A Helical Minibinder Against CcmA

The starting design is a 72-residue minibinder that lays two helices across the strands and loops of its target, the cell shape determination protein CcmA from Paenibacillus.

Target sequence: MVQHDQDILDASNGMPLKVKGSLTKREDVRRTSVEVVGYLRVLGSMTTSKLKVLGDCSIRNQCQATQVENLGSLRVHCLQAGRVTSLGYLSVSKKAAAGCFQAEGAVRIESLIASESIDIRLSSICRVGTMKAGGNITVRPFSRPFNFFMRPFLRLRCESVQGVNVTLCQTEAKLVCGEEIIIGPGCTIQEVRYSKSLQTDPGSYVENAVLLEK

Starting design: DEEEEFEAIEKLYDALYRRALNSFMKKKLKELEEEGGDEDEKEERLKSAIRKFRPIFGPVFNSLVEAFKKKN

A model of the two together, with the target as the first chain:
């Protein structure tokens, strides 16, 4: 009896899930892959190897994956993945933990931690409470000239940023910490703490810069 | 007070952005399915279209901010 129940759950966990219409799952979702073309709402948690969102996906609790690719709208309470790429709308109301995090769309995350890197290309208004990476943090400007009238709206708002090599543009932050820090155009930062080097664009404002000593 | 008003504008912008994005994605996915062809090429065209869509929506935010300022 118990073995039979486990076999059923194992077989279900081995199956891909593709949602083309509208689907609400009242229980946890455990699948080898999940692709959302339409609308998926999970009232529990999700465990998958690969999550691909082209439509609208909402997960009430946690999502654990190896890879997340969001081209549409993804909203989740907590997210843990090896790799996260988002071109659409990504909202993580509590904590997002990744190895590598890459975003080009709108981002709303209270706490973002990446063991390796964070790469954000500003194409919308982004808000991240705390941003921490084990390696590089890069915030890139939108590079297409025909959209230069929209540059004042392409901002990243953070409380704190901590990484090794940190390169920012169009960022408002209270605290930025790192070893080698490059503050590009359009930034307003209250304090920068660096251990190796700091470069600041003339078009940006850093209220206080502190060289960390040993 | 002013910070609360800005947060309200951001929430409205997010809702409008998500609705516009979802509508755009629905239409674009239908077009790409009707065209057929290589799935990898379709995905790259979808990503390119999304990148072109996002900057167009920037003026909506500015309009909301300006409307809010005139109200005060």
């Amino acid at each position: 009896m118990v073995q039979h129940d486990q076999d059923i759950l194992d077989a279900s966990n081995g199956m891909p899930l593709k949602v083309k219409g509208s689907l609400t799952k009242r229980e946890d979702v455990r699948r080898t892959s999940v692709e959302v073309v339409g609308y998926l709402r999970v009232l529990g948690s999700m465990t998958t190897s690969k999550l691909k969102v082209l439509g609208d996906c909402s997960i009430r609790n946690q999502c654990q994956a190896t890879q997340v690719e969001n081209l549409g709208s993804l909203r989740v309470h907590c997210l843990q993945a090896g790799r996260v790429t988002s071109l659409g709308y990504l909202s993580v109301s509590k904590k997002a933990a990744a190895g590598c995090f890459q975003a080009e769309g709108a981002v709303r995350i209270e706490s973002l931690i990446a063991s390796e890197s964070i790469d954000i290309r500003l194409s919308s208004i982004c808000r991240v409470g705390t941003m921490k990476a084990g390696g590089n943090i890069t915030v890139r400007p939108f590079s297409r000239p025909f959209n230069f009238f929209m540059r004042p709206f392409l901002r990243l708002r953070c409380e704190s940023v901590q990484g090794v090599n940190v390169t920012l543009c169009q960022t408002e932050a209270k605290l930025v910490c790192g070893e080698e820090i490059i503050i590009g155009p359009g930034c307003t930062i209250q304090e920068v703490r660096y251990s190796k080097s700091l470069q600041t664009d003339p078009g940006s404002y850093v209220e206080n810069a502190v060289l960390l000593e040993k | 007070d002013e910070e609360e008003e800005f947060e309200a504008i951001e929430k409205l912008y997010d809702a409008l952005y998500r609705r516009a994005l979802n509508s755009f994605m629905k239409k674009k996915l239908k077009e790409l399915e009707e065209e057929g062809g290589d799935e990898d090429e379709k995905e790259e065209r979808l990503k390119s279209a999304i990148r072109k869509f996002r900057p167009i929506f920037g003026p909506v935010f500015n309009s909301l901010v300006e409307a809010f300022k005139k109200k005060n």

The first helix sets Tyr13, Tyr17, Leu21 and Met25 along a track running from target Ile125 to Leu54, while binder Glu10 and Asp14 pair with target arginines. The second brings Leu46, Lys47 and Ile50 onto target Leu71, with binder Arg54 and Phe61 making contact farther along. All structures and binding outcomes here are predicted, not measured.

Design 1. Phe6→Ile + Glu10→Ala + Leu46→Glu replaces residues that meet target Arg157, Arg127 and Leu71, respectively. The result is expected to be a weaker binder than the start, which is retained. Ile6 and Ala10 make little contact, and Glu46 turns to target Lys52 and Leu54. The new salt bridge to that lysine apparently cannot offset the combined losses.

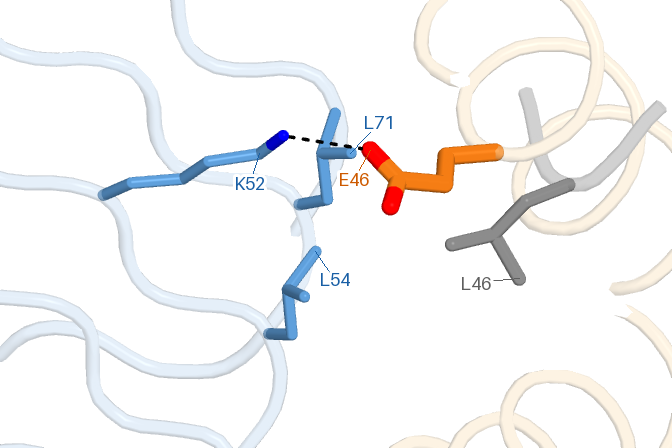
Leu46→Glu near target Lys52, Leu54 and Leu71, with the old side chain gray, the new one orange and target residues blue. The close-ups each come from a single predicted structure, whose polar contacts are dashed; the text goes by what most predictions agree on, which may be fewer bonds.

Design 2. Tyr17→Phe removes the hydroxyl from a ring lying against target Tyr89 and Ala106. This is expected to be a stronger binder and becomes the best design so far. The ring stays on target Tyr89, while binder Glu10 gains a salt bridge to target Arg108 and binder Tyr13 a hydrogen bond to target Ser124. The helix may settle better without the hydroxyl.

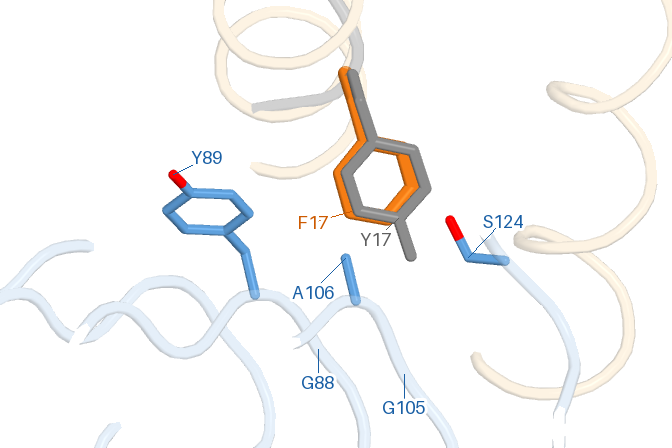
Tyr17→Phe beside target Tyr89, Ala106 and Ser124.

Design 3. Gly58→Asn adds a side chain where glycine grazes target Phe153. A weaker binder is expected, and the replacement is dropped. Asn58 hydrogen-bonds to the backbone of target Ser123, but the binder shifts, losing contacts made by its Pro55 and Phe61. In this setting, the movement may cost more than the bond returns.

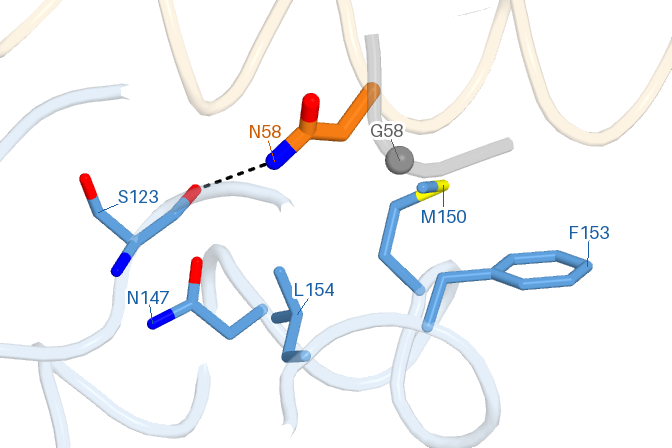
Gly58→Asn near target Ser123, Met150 and Phe153.

Design 4. Ala20→Glu + Met25→Leu + Arg54→Tyr changes an alanine with no lasting contact, a methionine on target Leu54 and Leu71, and an arginine bonded to target Leu87, Glu104 and Ser123. Expected to be a stronger binder, it becomes the best design so far, carrying all three forward. Tyr54 keeps a hydrogen bond to the backbone of target Leu87 and lies across target Glu104, Gly105, Ser123 and Phe142. Leu25 makes only light contact, and Glu20 has no steady partner. The ring's broad fit is a plausible cause, though no replacement is isolated.

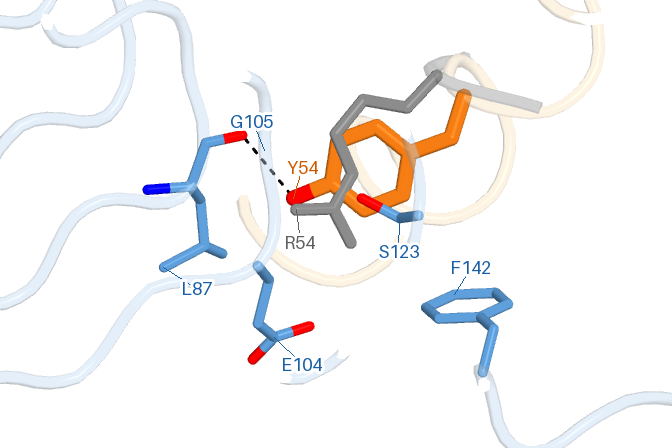
Arg54→Tyr among target Leu87, Glu104, Ser123 and Phe142.

Design 5. Glu43→Asp shortens an acid that pairs with target Lys52 close to target Glu69. The design is expected to be a weaker binder and is set aside. Asp43 pairs instead with target Lys18 as the binder shifts, suggesting that the shorter chain cannot hold the original arrangement.

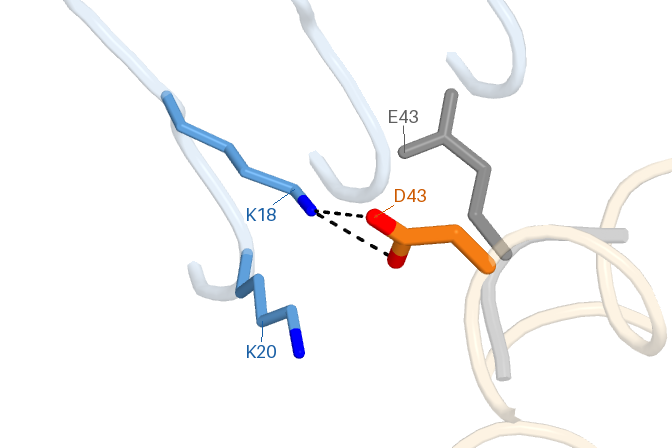
Glu43→Asp near target Lys18 and Lys20, with the old binder superimposed on the new pose.

Design 6. Glu3→Tyr replaces a residue that only brushes target Arg157. The expectation is a weaker binder, so Glu3 stays. Tyr3 rests on that arginine, but binder Leu46, Arg51 and Pro55 lose distant packing. Removing an acid near a basic patch may also matter.

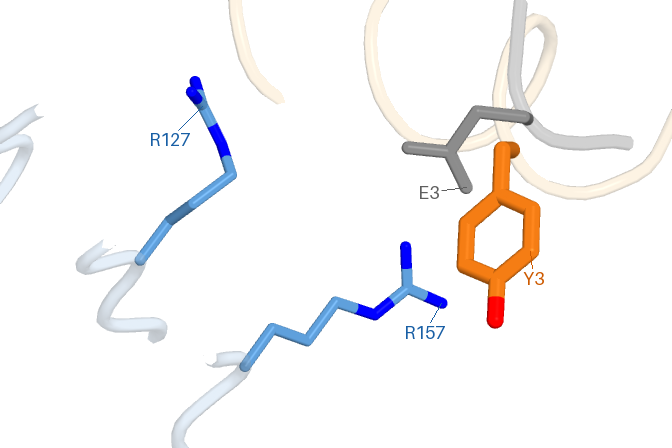
Glu3→Tyr beside target Arg127 and Arg157.

Design 7. Arg18→Ala + Asp38→Ser + Gly58→Asn alters an arginine against target Ser73, Arg75 and Tyr89, a loop residue without steady contact, and a glycine skimming target Met150. Binding is expected to be about the same, and none is kept. Ala18 still meets target Tyr89, and Asn58 again bonds to the backbone of target Ser123. Relief of repulsion from target Arg75 might balance a cost elsewhere.

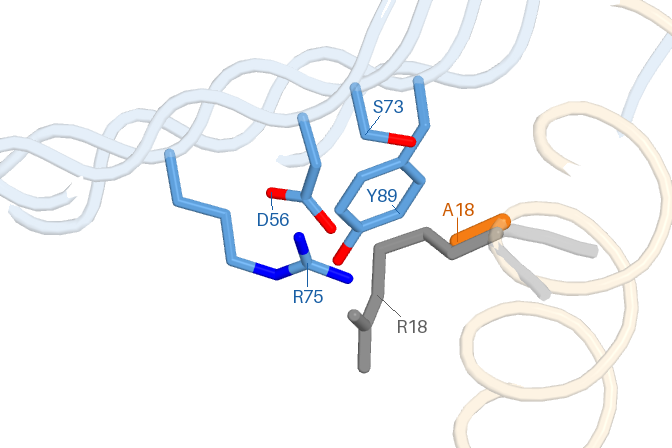
Arg18→Ala near target Ser73, Arg75 and Tyr89.

Design 8. Glu43→Gln neutralizes the acid between target Lys52 and Glu69. A comparable binder is expected, leaving the best design so far unchanged. Gln43 hydrogen-bonds to both target residues. Taken with design 5, this suggests that reach matters more here than charge.

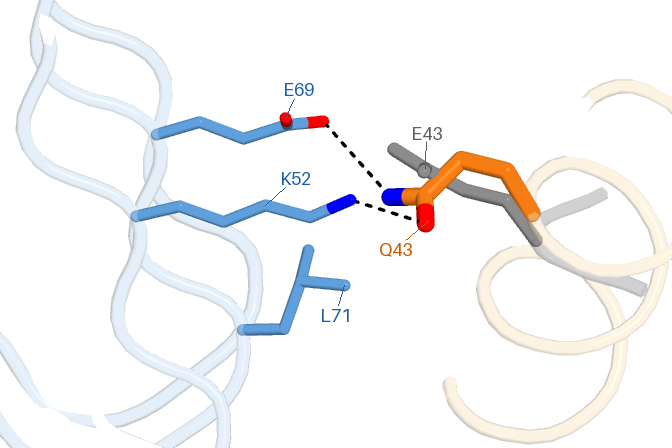
Glu43→Gln beside target Lys52 and Glu69.

Design 9. Phe17→Ala + Leu21→Ala + Ile50→Phe changes the ring on target Tyr89 and Ala106, the leucine over target Gly72 and Gly88, and the isoleucine on target Leu71 and Leu87. It is expected to be a much weaker binder and is discarded. No reliable bound arrangement emerges. Lost nonpolar surface, crowding by Phe50, or both could be responsible.

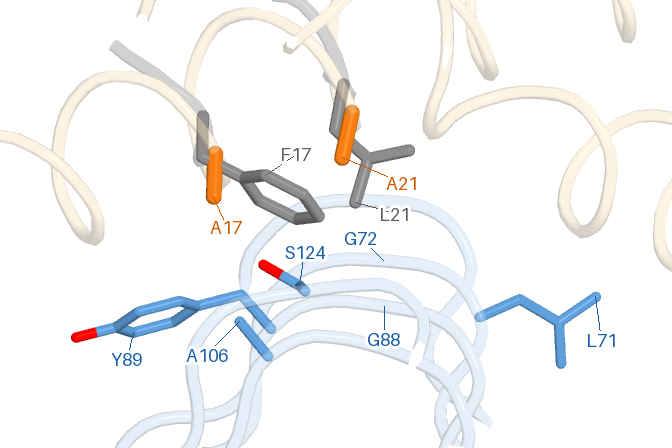
Phe17→Ala + Leu21→Ala near target Gly72, Gly88 and Tyr89, with the variant overlaid on the earlier pose.

Design 10. Glu10→Gln + Tyr13→Ser + Phe61→Glu replaces the acid paired with target Arg108 and Arg127, along with both rings that meet target Ile125. A far weaker binder is expected, and nothing carries forward. The binder cannot be placed with confidence, perhaps because charge pairing and aromatic cover disappear together.

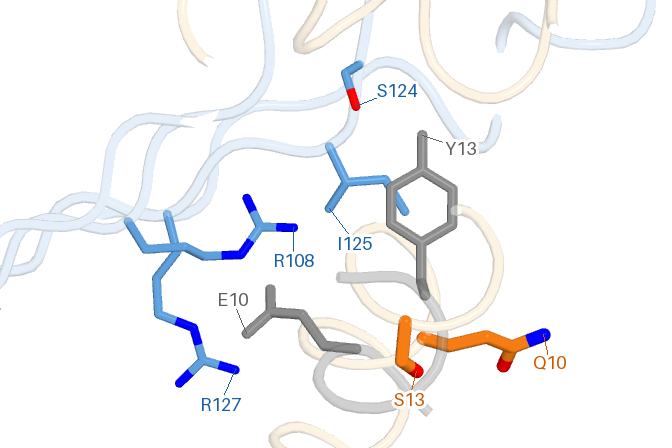
Glu10→Gln + Tyr13→Ser near target Arg108, Ile125 and Arg127, with the variant overlaid on the earlier pose.

Design 11. Leu25→Lys puts a charge where leucine lightly touches target Leu54, Leu71 and Gly72. This alone is expected to give a much weaker binder, so leucine remains. Lys25 bonds to the backbone of target Leu54, but binder Leu29 and Leu46 lose their hold on the target leucines. This nonpolar patch probably accommodates a charge poorly.

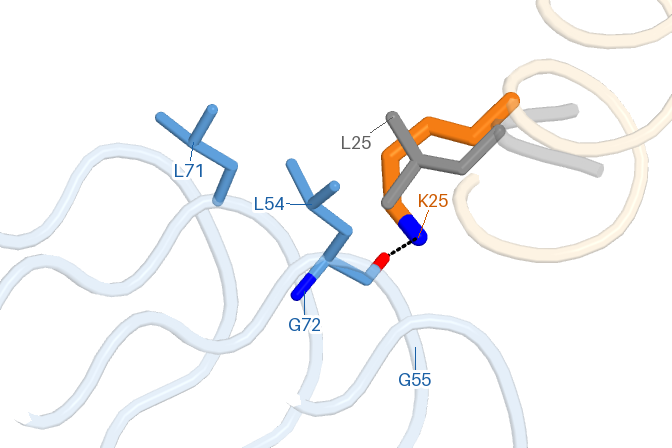
Leu25→Lys among target Leu54, Leu71 and Gly72.

Design 12. Lys47→Asn shortens a residue that pairs with target Glu69 and lies along target Leu71 and Leu87. The variant is expected to be a weaker binder and is not kept. Asn47 makes only glancing contacts, and the binder shifts. Lysine seems to suit the site through both its charged tip and its hydrocarbon stem.

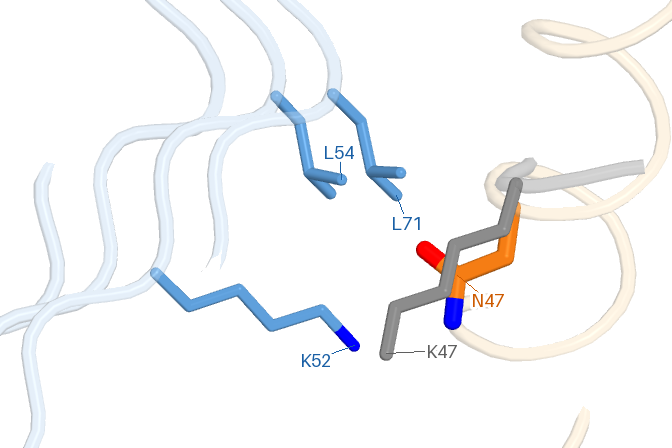
Lys47→Asn near target Lys52, Leu54 and Leu71, with the old binder superimposed on the new pose.

Design 13. Leu21→Gln makes the side chain over target Gly72 and Gly88 polar. A weaker binder is expected, and Leu21 is retained. Glutamine skims the area without settling. Glycines leave the target backbone exposed, and a nonpolar side chain probably covers it better than an amide that must shed water.

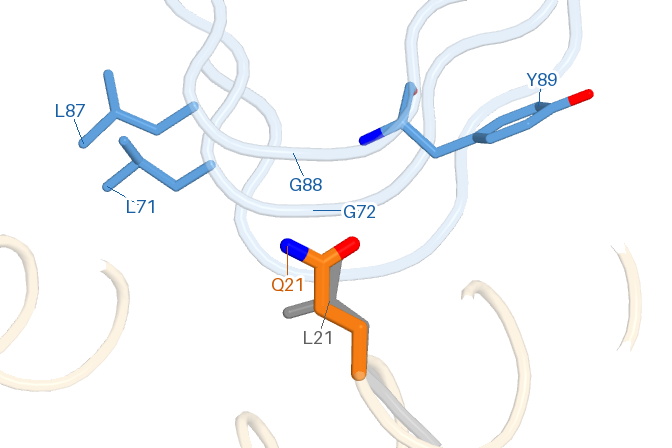
Leu21→Gln over target Gly72, Gly88 and Tyr89.

Design 14. Tyr13→Thr + Leu25→Phe + Ile50→Val changes the ring at target Ser124 and Ile125, the leucine near target Leu54, and the isoleucine on target Leu71 and Leu87. Expected to be a far weaker binder, it is dropped. With no dependable bound structure, contacts cannot show whether the smaller side chains or the larger one are at fault.

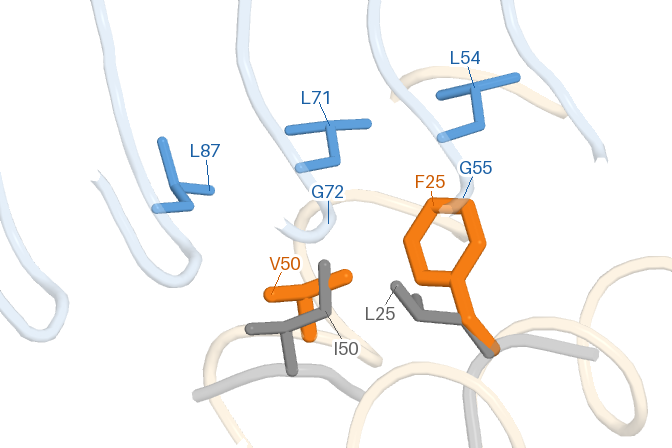
Leu25→Phe + Ile50→Val near target Leu54, Leu71 and Leu87.

Design 15. Glu10→Arg + Phe17→Leu + Arg51→Leu replaces the partner of target Arg108 and Arg127, the ring on target Tyr89 and Ala106, and the partner of target Glu104. The combination is expected to be a weaker binder and goes no further. Arg10 faces like charges, Leu17 loses target Ala106, and Leu51 touches target Glu104 without a salt bridge. Any of these could contribute.

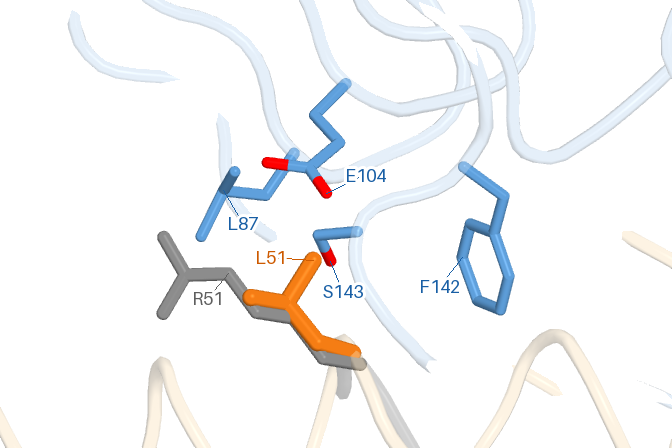
Arg51→Leu beside target Glu104 and Phe142.

Design 16. Leu46→Arg exchanges a residue resting on target Leu71. Here a much weaker binder is expected, and the replacement is rejected. Arg46 lies on target Leu54 near the like charge of target Lys52, while binder Lys47 loses its salt bridge. Repulsion and disturbed packing are likely causes.

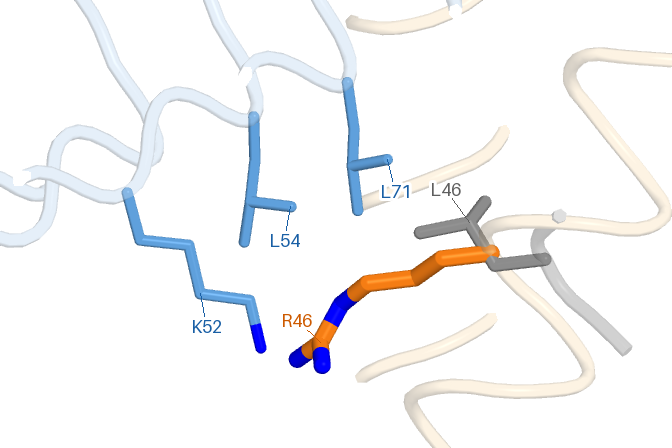
Leu46→Arg near target Lys52, Leu54 and Leu71.

Design 17. Leu46→Met offers the same target Leu71 an unbranched nonpolar chain. This is expected to be a weaker binder, so leucine stays. Met46 hardly reaches its partner, which suggests that shape matters here as well as nonpolar character.

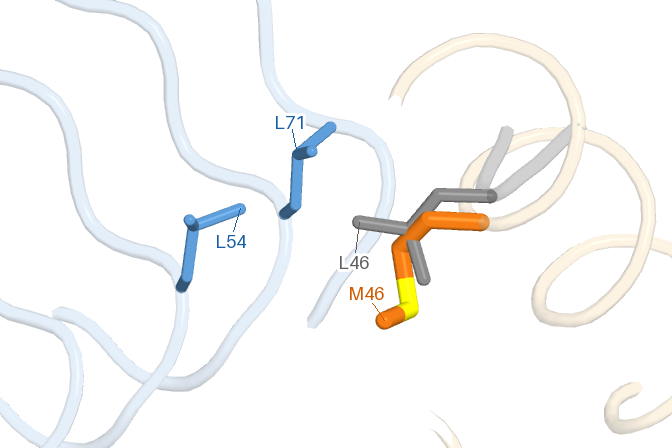
Leu46→Met beside target Leu54 and Leu71.

Design 18. Tyr13→Met + Asn22→Arg + Leu25→Pro alters residues hydrogen-bonded to target Ser124 and Ser73, plus the leucine near target Leu54. It is expected to be a weaker binder and is not adopted. Arg22 pairs with target Asp56 but approaches target Arg75, Pro25 meets target Leu54, and Met13 loses the tyrosine's contacts. Proline may also strain the helix, though the effects cannot be separated.

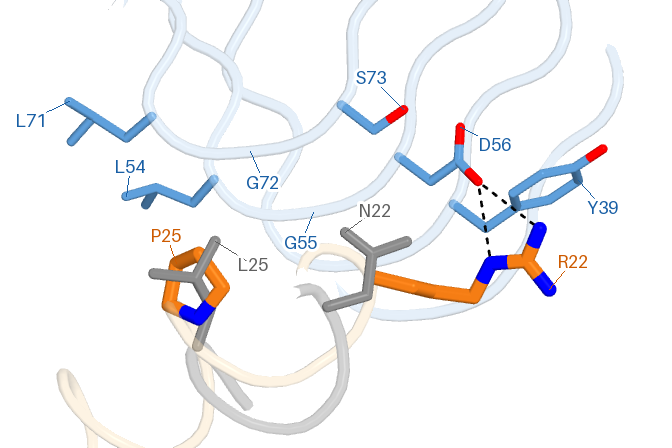
Asn22→Arg + Leu25→Pro near target Leu54, Asp56 and Ser73.

The best design overall is design 4, which carries Tyr17→Phe + Ala20→Glu + Met25→Leu + Arg54→Tyr. Its interface is confidently predicted, and it is expected to be a much stronger binder than the start.

Final design: DEEEEFEAIEKLYDALFRRELNSFLKKKLKELEEEGGDEDEKEERLKSAIRKFYPIFGPVFNSLVEAFKKKN

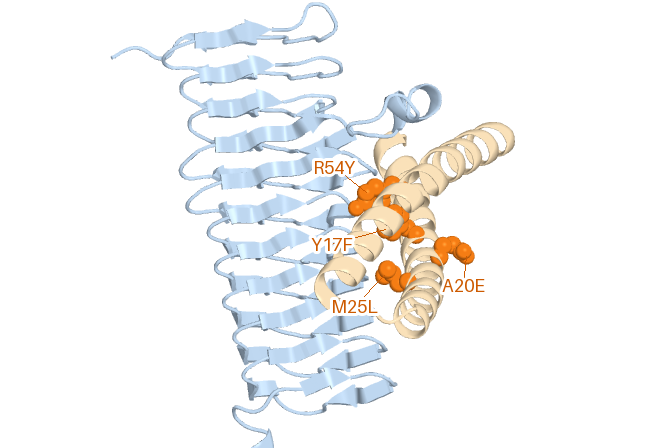
The final complex, with the target pale blue, the binder pale orange and side chains that differ from the start as orange spheres.

The predictions favor a nonpolar center on the binder: Phe17 against target Tyr89, Leu21 over target Gly72 and Gly88, and Leu25, Leu46 and Ile50 around target Leu71. Binder rings at positions 13, 54 and 61 extend this surface, although their value, like that of Ile50, is inferred only from combined replacements.

Around that center, they favor binder Lys47 opposite target Glu69 and the reach of glutamate or glutamine at binder position 43, with less direct support for acids facing target Arg108 and Arg127. They disfavor charge at binder positions 25 and 46, a polar residue at 21, shorter chains at 43 and 47, and new contacts gained at the expense of existing packing.